Tuning a minibinder against a Stenotrophomonas immunity protein

This site asks a binder to cover hydrophobic side chains while satisfying the exposed backbone of loops rich in glycine and alanine, with acidic residues close by. It belongs to an immunity protein 35 domain-containing protein from Stenotrophomonas.

The target sequence: MIQLEEARRRVEAALASDDEPVAITHEHEVVEGWLFGFQSLRYLQSGEISDALAGNGPIFVDRHTGEQHALGTACAPEEALRQHLAQRRPPCDVAAVDC

The 94-residue starting binder: SLYPPHYNFGGNAEIMIEFRRYFLKLLGEEEGERIFELLVEMQRLADEKKAMAFIKFRKGKAVMVDENGNKIPIPEKYKKMIERVREAEEKAEQ

All structures and binding changes here were computed, and none was measured. Each mutant was built on the best design so far and compared with it, and only improvements were carried forward.

The first mutant combined F19Y, D47Q and E89D. Binder F19 had rested on target I49, A52 and A54, D47 had hydrogen-bonded to the target's T73 backbone, and E89 had grazed target S50. The swaps left a much weaker predicted binder. No reliable pose emerged, so there were no contacts to explain why.

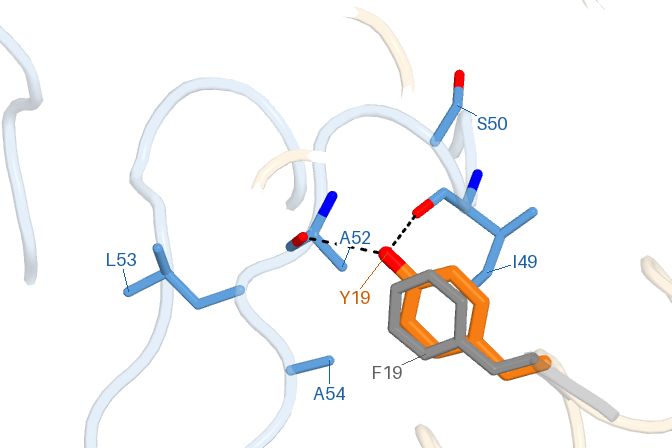
F19Y near target I49, A52 and A54, with the old side chain gray, the new one orange and target residues blue. Here and below, any dashes link polar atoms that lie close in one sampled model; the description keeps to bonds found in a majority of the models.

Next came E18Y, M52V and K56H. Binder E18 had hydrogen-bonded to target Y43, M52 had covered target F38 and A70, and K56 had formed a salt bridge with target E20. Carrying these, the binder was expected to attach less firmly. The Y43 bond vanished, V52 missed F38, and H56 traded the bridge for a hydrogen bond. Binder A53 also lost its backbone bond to target N56, so several losses probably added up.

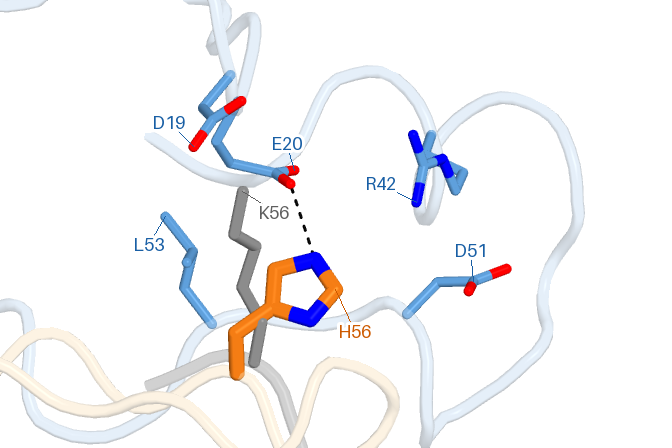
K56H near target D19, E20 and L53.

F9L, R86A and E89R changed a loop phenylalanine nestled among target H26, L35, P58 and P77, an arginine without a steady partner, and the glutamate near target S50. Honestly, the prediction looked like a wash. L9 only brushed target T73, while R89 took over binder R58's hydrogen bond to S50. The ring apparently mattered less than its contacts suggested.

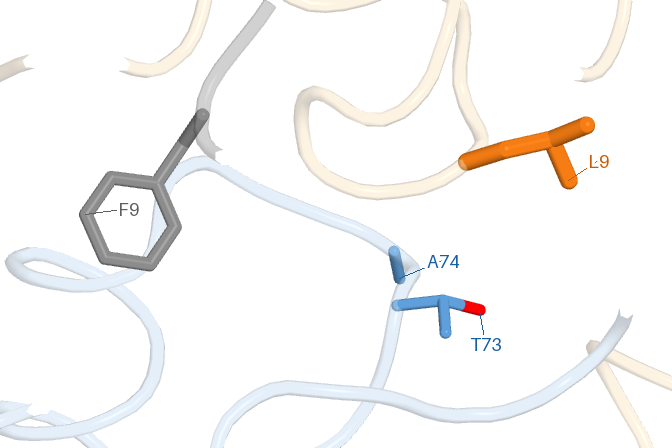
F9L near target T73 and A74, with the old binder laid onto the new pose.

F19L, K50G and F54L replaced the ring on target I49, A52 and A54, a lysine bonded to target Q87, and a ring against target F38. By the model's account, binding was likely unchanged. L19 kept I49, and L54 kept F38 and added target N56. Leucine perhaps preserved enough hydrophobic contact, although the Q87 bond and binder A53's backbone bond disappeared.

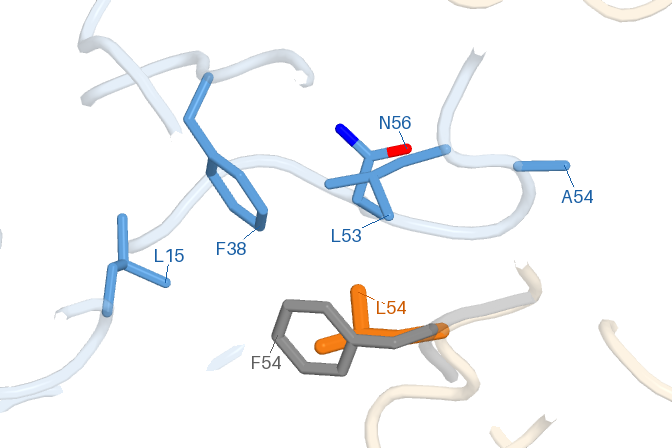
F54L near target F38 and N56.

D47P, R58L and K61N altered the aspartate bonded to target T73 and the salt bridges to target D51 and D19, respectively. They left a weaker binder in the model. P47 and L58 barely reached the target and N61 had no steady partner, so lost polar pairing was the likely cost.

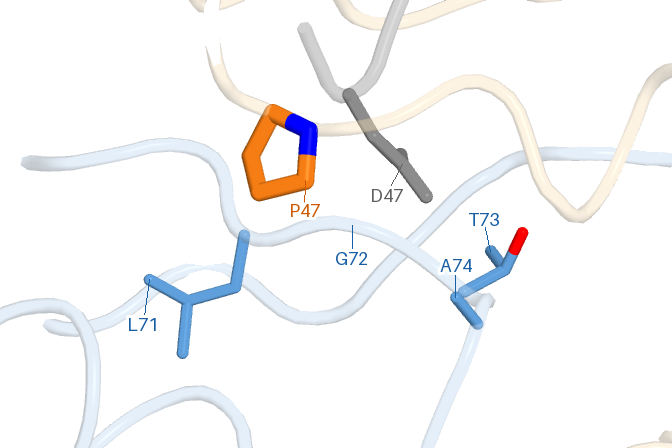
D47P near target G72 and T73.

E18Y, F19M and I55R changed two helix residues lying on target I49 and a strand residue whose backbone paired with target A54. With them, the binder was predicted to attach far less firmly. It found no dependable pose, and the blame could not be divided.

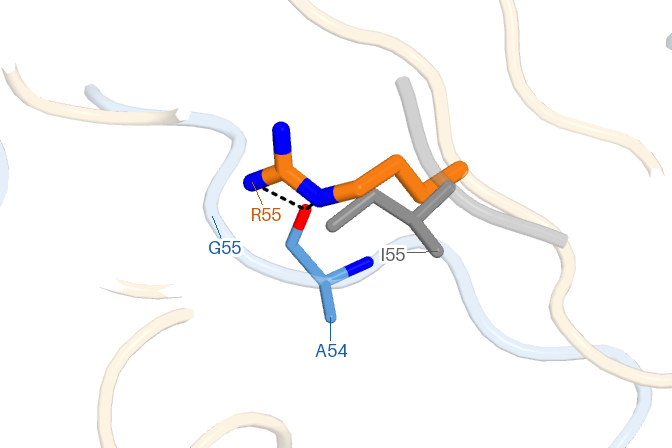
I55R near target A54 and G55.

F9Y, K50G and M52N revisited the ring beside target L35, the bond to target Q87 and the methionine on target F38 and A70. This mutant looked about even in the calculation. Y9 retained target H28, L35 and P77, and G50 made no steady contact. N52 bonded to the target's L71 backbone, possibly offsetting the lost packing.

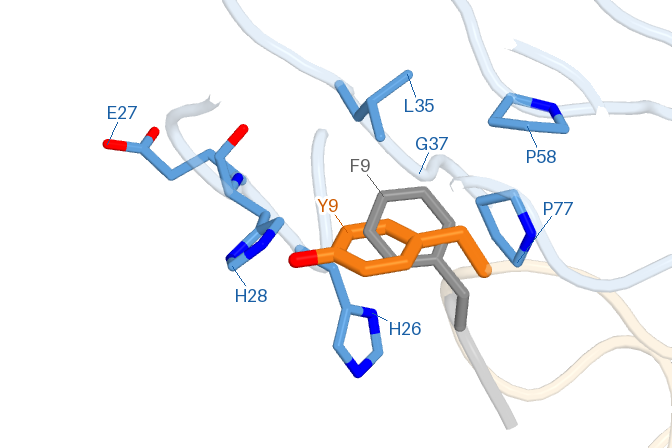
F9Y near target H28, L35 and P77.

F9Y returned with F19D and M52L, at positions that had touched target L35, I49 and F38, respectively. According to the model, binding likely fell sharply, and no pose was convincing. I suspect the aspartate, since burying a charge on a hydrophobic patch is costly, but it was not tested alone.

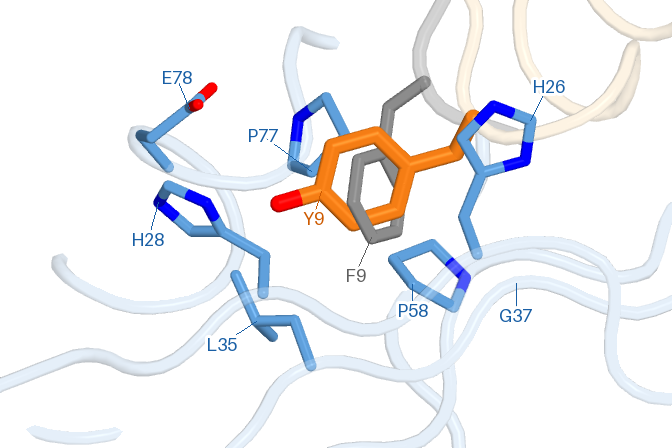
F9Y near target H26, L35 and P58.

Y22L, M52Q and E67M changed a tyrosine on target I49 and S50, the methionine on target F38 and A70, and a loop glutamate without a steady contact. They left a stronger predicted binder, which became the best design so far. L22 kept I49, Q52 kept its packing while bonding to the backbone of target G57 and P58, and M67 settled on target Q68, H69 and A70. These gains plausibly outweighed binder E18's lost bond to target Y43.

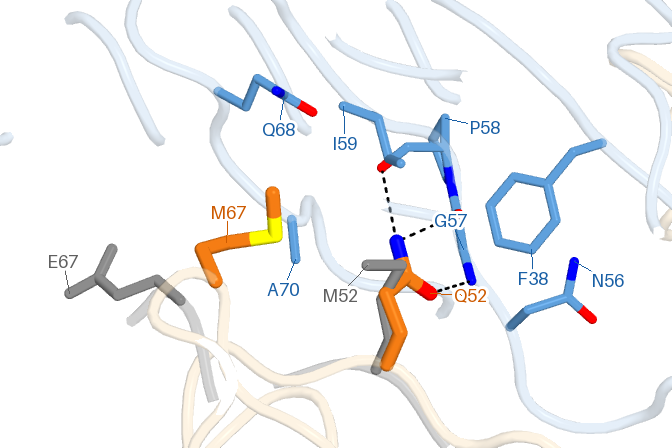
M52Q and E67M near target F38, G57, P58, Q68 and A70.

On that background came K50T, A51Y and K56Y. Binder K50 and A51 had skimmed target A70, and K56 had leaned on target E20. So changed, the binder was expected to hold less firmly. Neither T50 nor Y51 found a steady partner, Y56 lay on target E20 and L53, and the pose shifted. Removing a positive charge beside an acidic loop may have hurt.

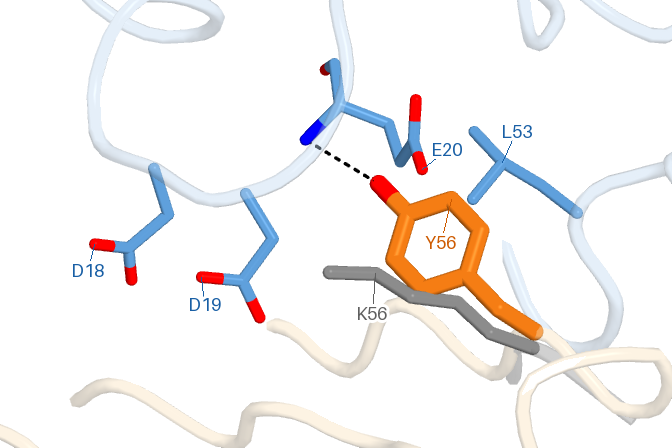
K56Y near target D19, E20 and L53.

Q52N, F57R and K59R altered the glutamine bonded to target G57 and P58, a ring grazing target S50 and A54, and a lysine near target R42. Frankly, the prediction looked like a large step backward. The shorter N52 lost the P58 bond, binder L22 left target I49, and binder R58 approached R42. Poorer reach and charge repulsion may both have contributed.

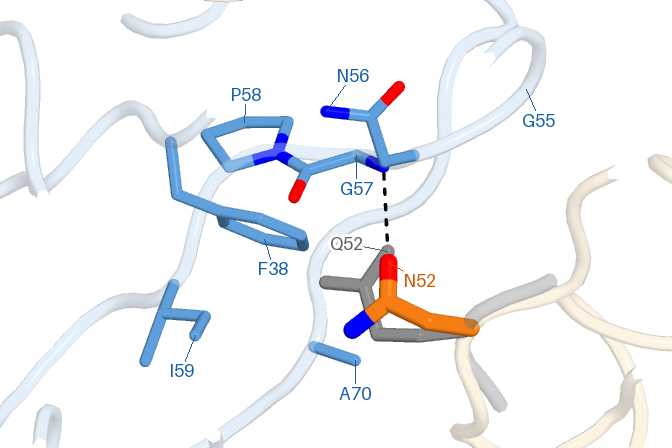
Q52N near target F38, G57 and P58.

Q52N was also combined with E89R and E90R. Besides the glutamine's bonds to the target backbone, binder E89 had bonded to target S50, while E90 had no steady partner. The model said these likely diminished binding. N52 barely met target N56, G57 and A70, and R89 touched S50 without bonding, which suggested that the missing hydrogen bonds mattered.

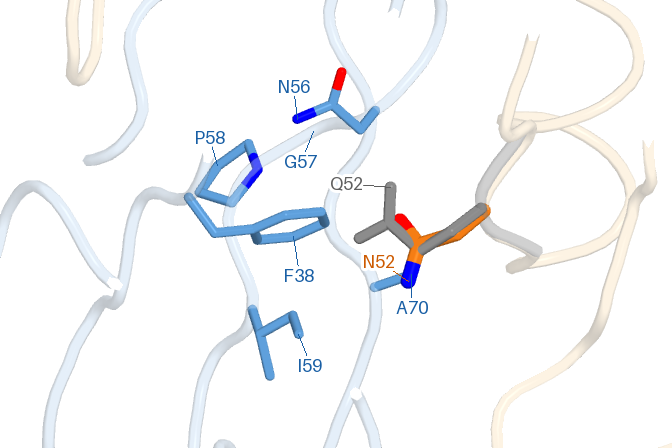
Q52N near target N56, G57 and A70.

F9Y, F54S and E89Y replaced the ring beside target P77, the ring spanning target L15, F38 and L53, and the glutamate bonded to target S50. They left a far weaker modelled binder. Y9 kept part of its pocket, Y89 lost the bond, and S54 hardly reached the target. Since F9Y had been tolerated earlier, the small serine seemed a likelier cause.

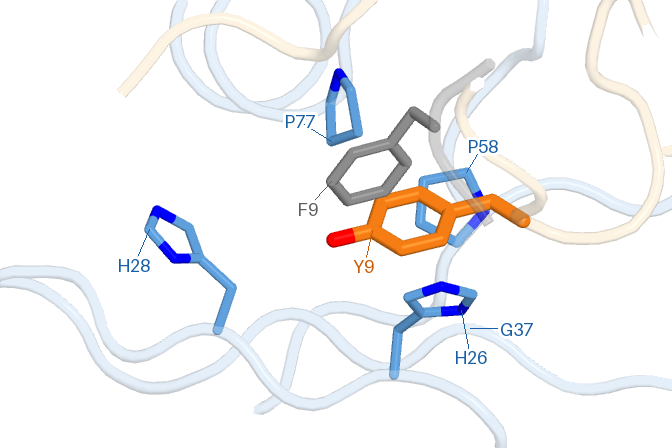
F9Y near target H26, P58 and P77, with the old binder laid onto the new pose.

F19E, D47N and A53Y changed the ring on target I49, the aspartate bonded to target T73, and an alanine against target G55 and N56. Carrying them, the binder was predicted to attach much less firmly. No trustworthy pose remained, though charge at binder position 19 was again a suspect.

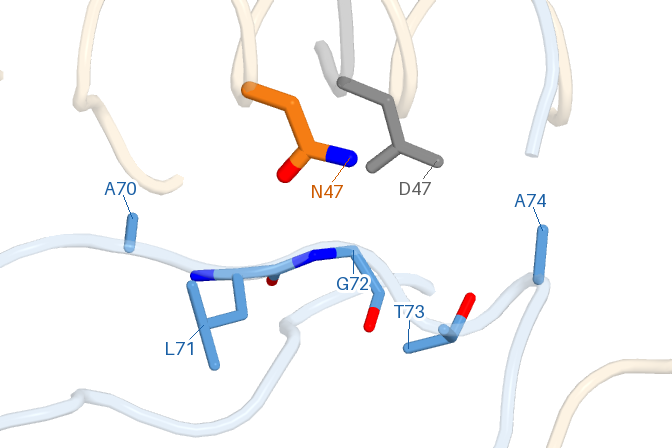
D47N near target G72, T73 and A74.

L22K, F54M and F57L involved the leucine on target I49, the ring across target L15, F38 and L53, and the ring grazing target S50. This looked like a step backward in the model. K22 still touched I49, but M54 moved to target N56 and V97, and binder F19, Q43 and D47 each lost some packing. New polar contacts elsewhere apparently did not compensate.

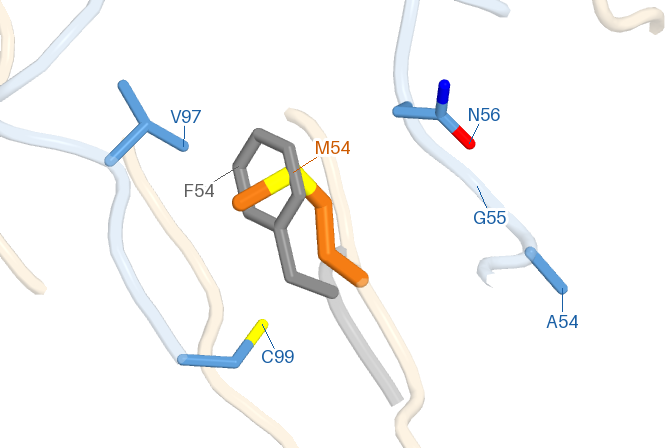
F54M near target N56 and V97, with the old binder laid onto the new pose.

Q43M, A51M and R58M replaced a glutamine on target G55, an alanine skimming target A70, and the arginine paired with target D51. From what the model said, binding likely dropped steeply. Without a credible pose the cause stayed open, although losing that salt bridge had accompanied a setback before.

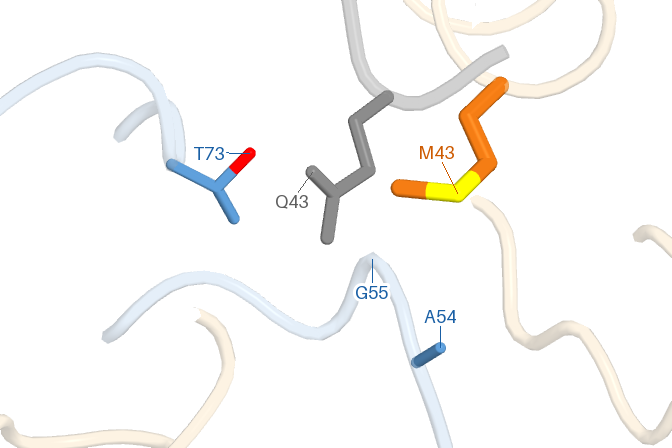
Q43M near target G55 and T73.

F9I, A53Y and F57Q changed the ring beside target L35, the alanine paired with target N56, and the ring near target S50. The result was a much weaker predicted binder. I9 kept only target H26 and P77, Y53 lost the backbone pairing, and binder Q52 lost its bond to target P58. Tyrosine may have fitted poorly against this loop.

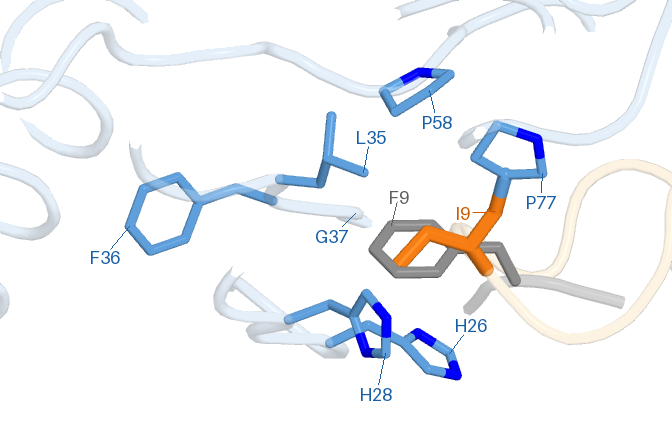
F9I near target H26, L35 and P77.

Q52L, A53H and F54K rewrote a stretch of strand that had bonded to target N56, G57 and P58 and covered target L15, F38 and L53. With these, the binder was expected to attach more firmly, and it became the best design so far. L52 lay against target F38, N56, I59 and A70. H53 bonded to target N56 and the A54 backbone, while K54 stretched along L53 and bonded to the L15 backbone. Binder N12, I15 and M16 gained contacts too, and together these probably outweighed losing the glutamine's bonds and binder I55's pairing with target A54.

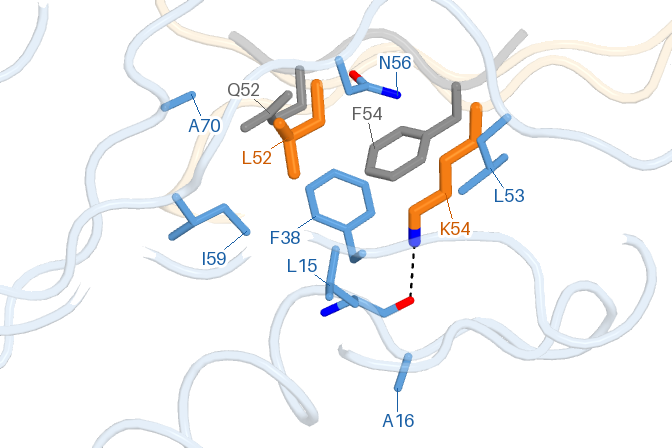
Q52L and F54K near target L15, F38, L53 and I59.

Q43M, H53R and I55V altered a glutamine now bonded to target T73, the histidine bonded to target A54, and an isoleucine grazing target A52 and L53. Honestly, the computed result looked like a step backward. M43 lost T73, R53 bonded to target G55 in place of A54, and binder N12 lost its G55 bond. V55 changed little, so the disturbed hydrogen bonds seemed the likelier cause.

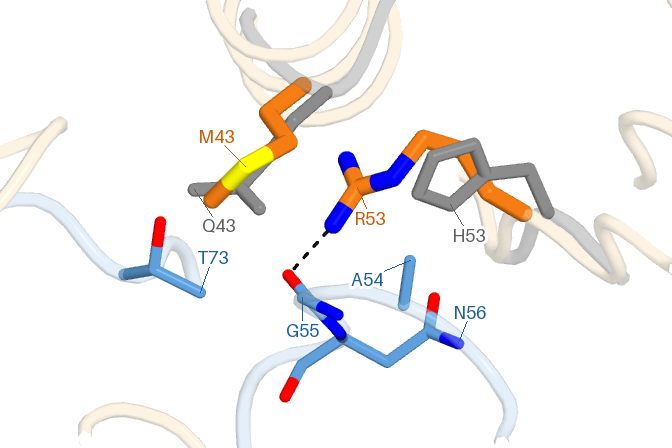
H53R and Q43M near target A54, G55, N56 and T73.

The best design overall carried Y22L, M52L, A53H, F54K and E67M. It had a confidently modelled interface and was predicted to bind far better than the start.

Its sequence: SLYPPHYNFGGNAEIMIEFRRLFLKLLGEEEGERIFELLVEMQRLADEKKALHKIKFRKGKAVMVDMNGNKIPIPEKYKKMIERVREAEEKAEQ

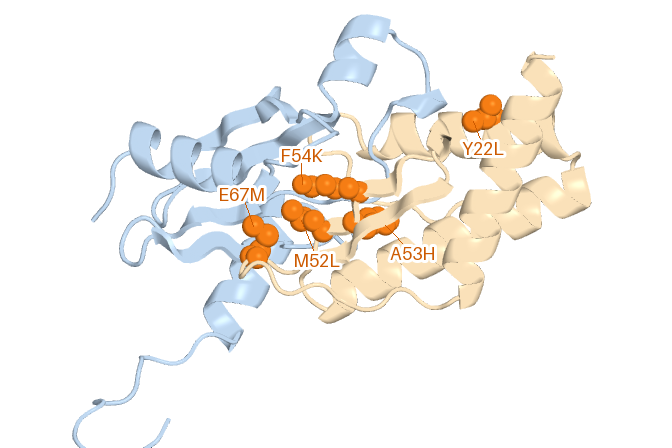
The final complex, with the target pale blue, the binder pale orange and side chains that differ from the start as orange spheres.

Because the swaps came in groups, the preferences at each position were inferences. The predictions favored hydrophobic cover for the target's I49, A52 and A54 patch from binder I15, M16, F19 and L22, and for its F38, I59 and A70 surface from L52 and M67. At binder position 52, a glutamine reaching the target backbone also served, whereas valine and asparagine brought no gain. Binder F9 filled a broad pocket but seemed replaceable.

Around that packing, the predictions favored polar partners for the target's loops: binder Q43 and D47 for T73, N12 for G55, H53 for A54 and N56, and K56 and R58 for the acidic D19 and D51. They also favored a long lysine at binder position 54, reaching the target's L15 backbone. They went against mutants with anything tried at binder position 19 other than phenylalanine or leucine, with tyrosine or arginine at 53, with serine or methionine at 54, or with replacements for Q43, D47, K56 or R58.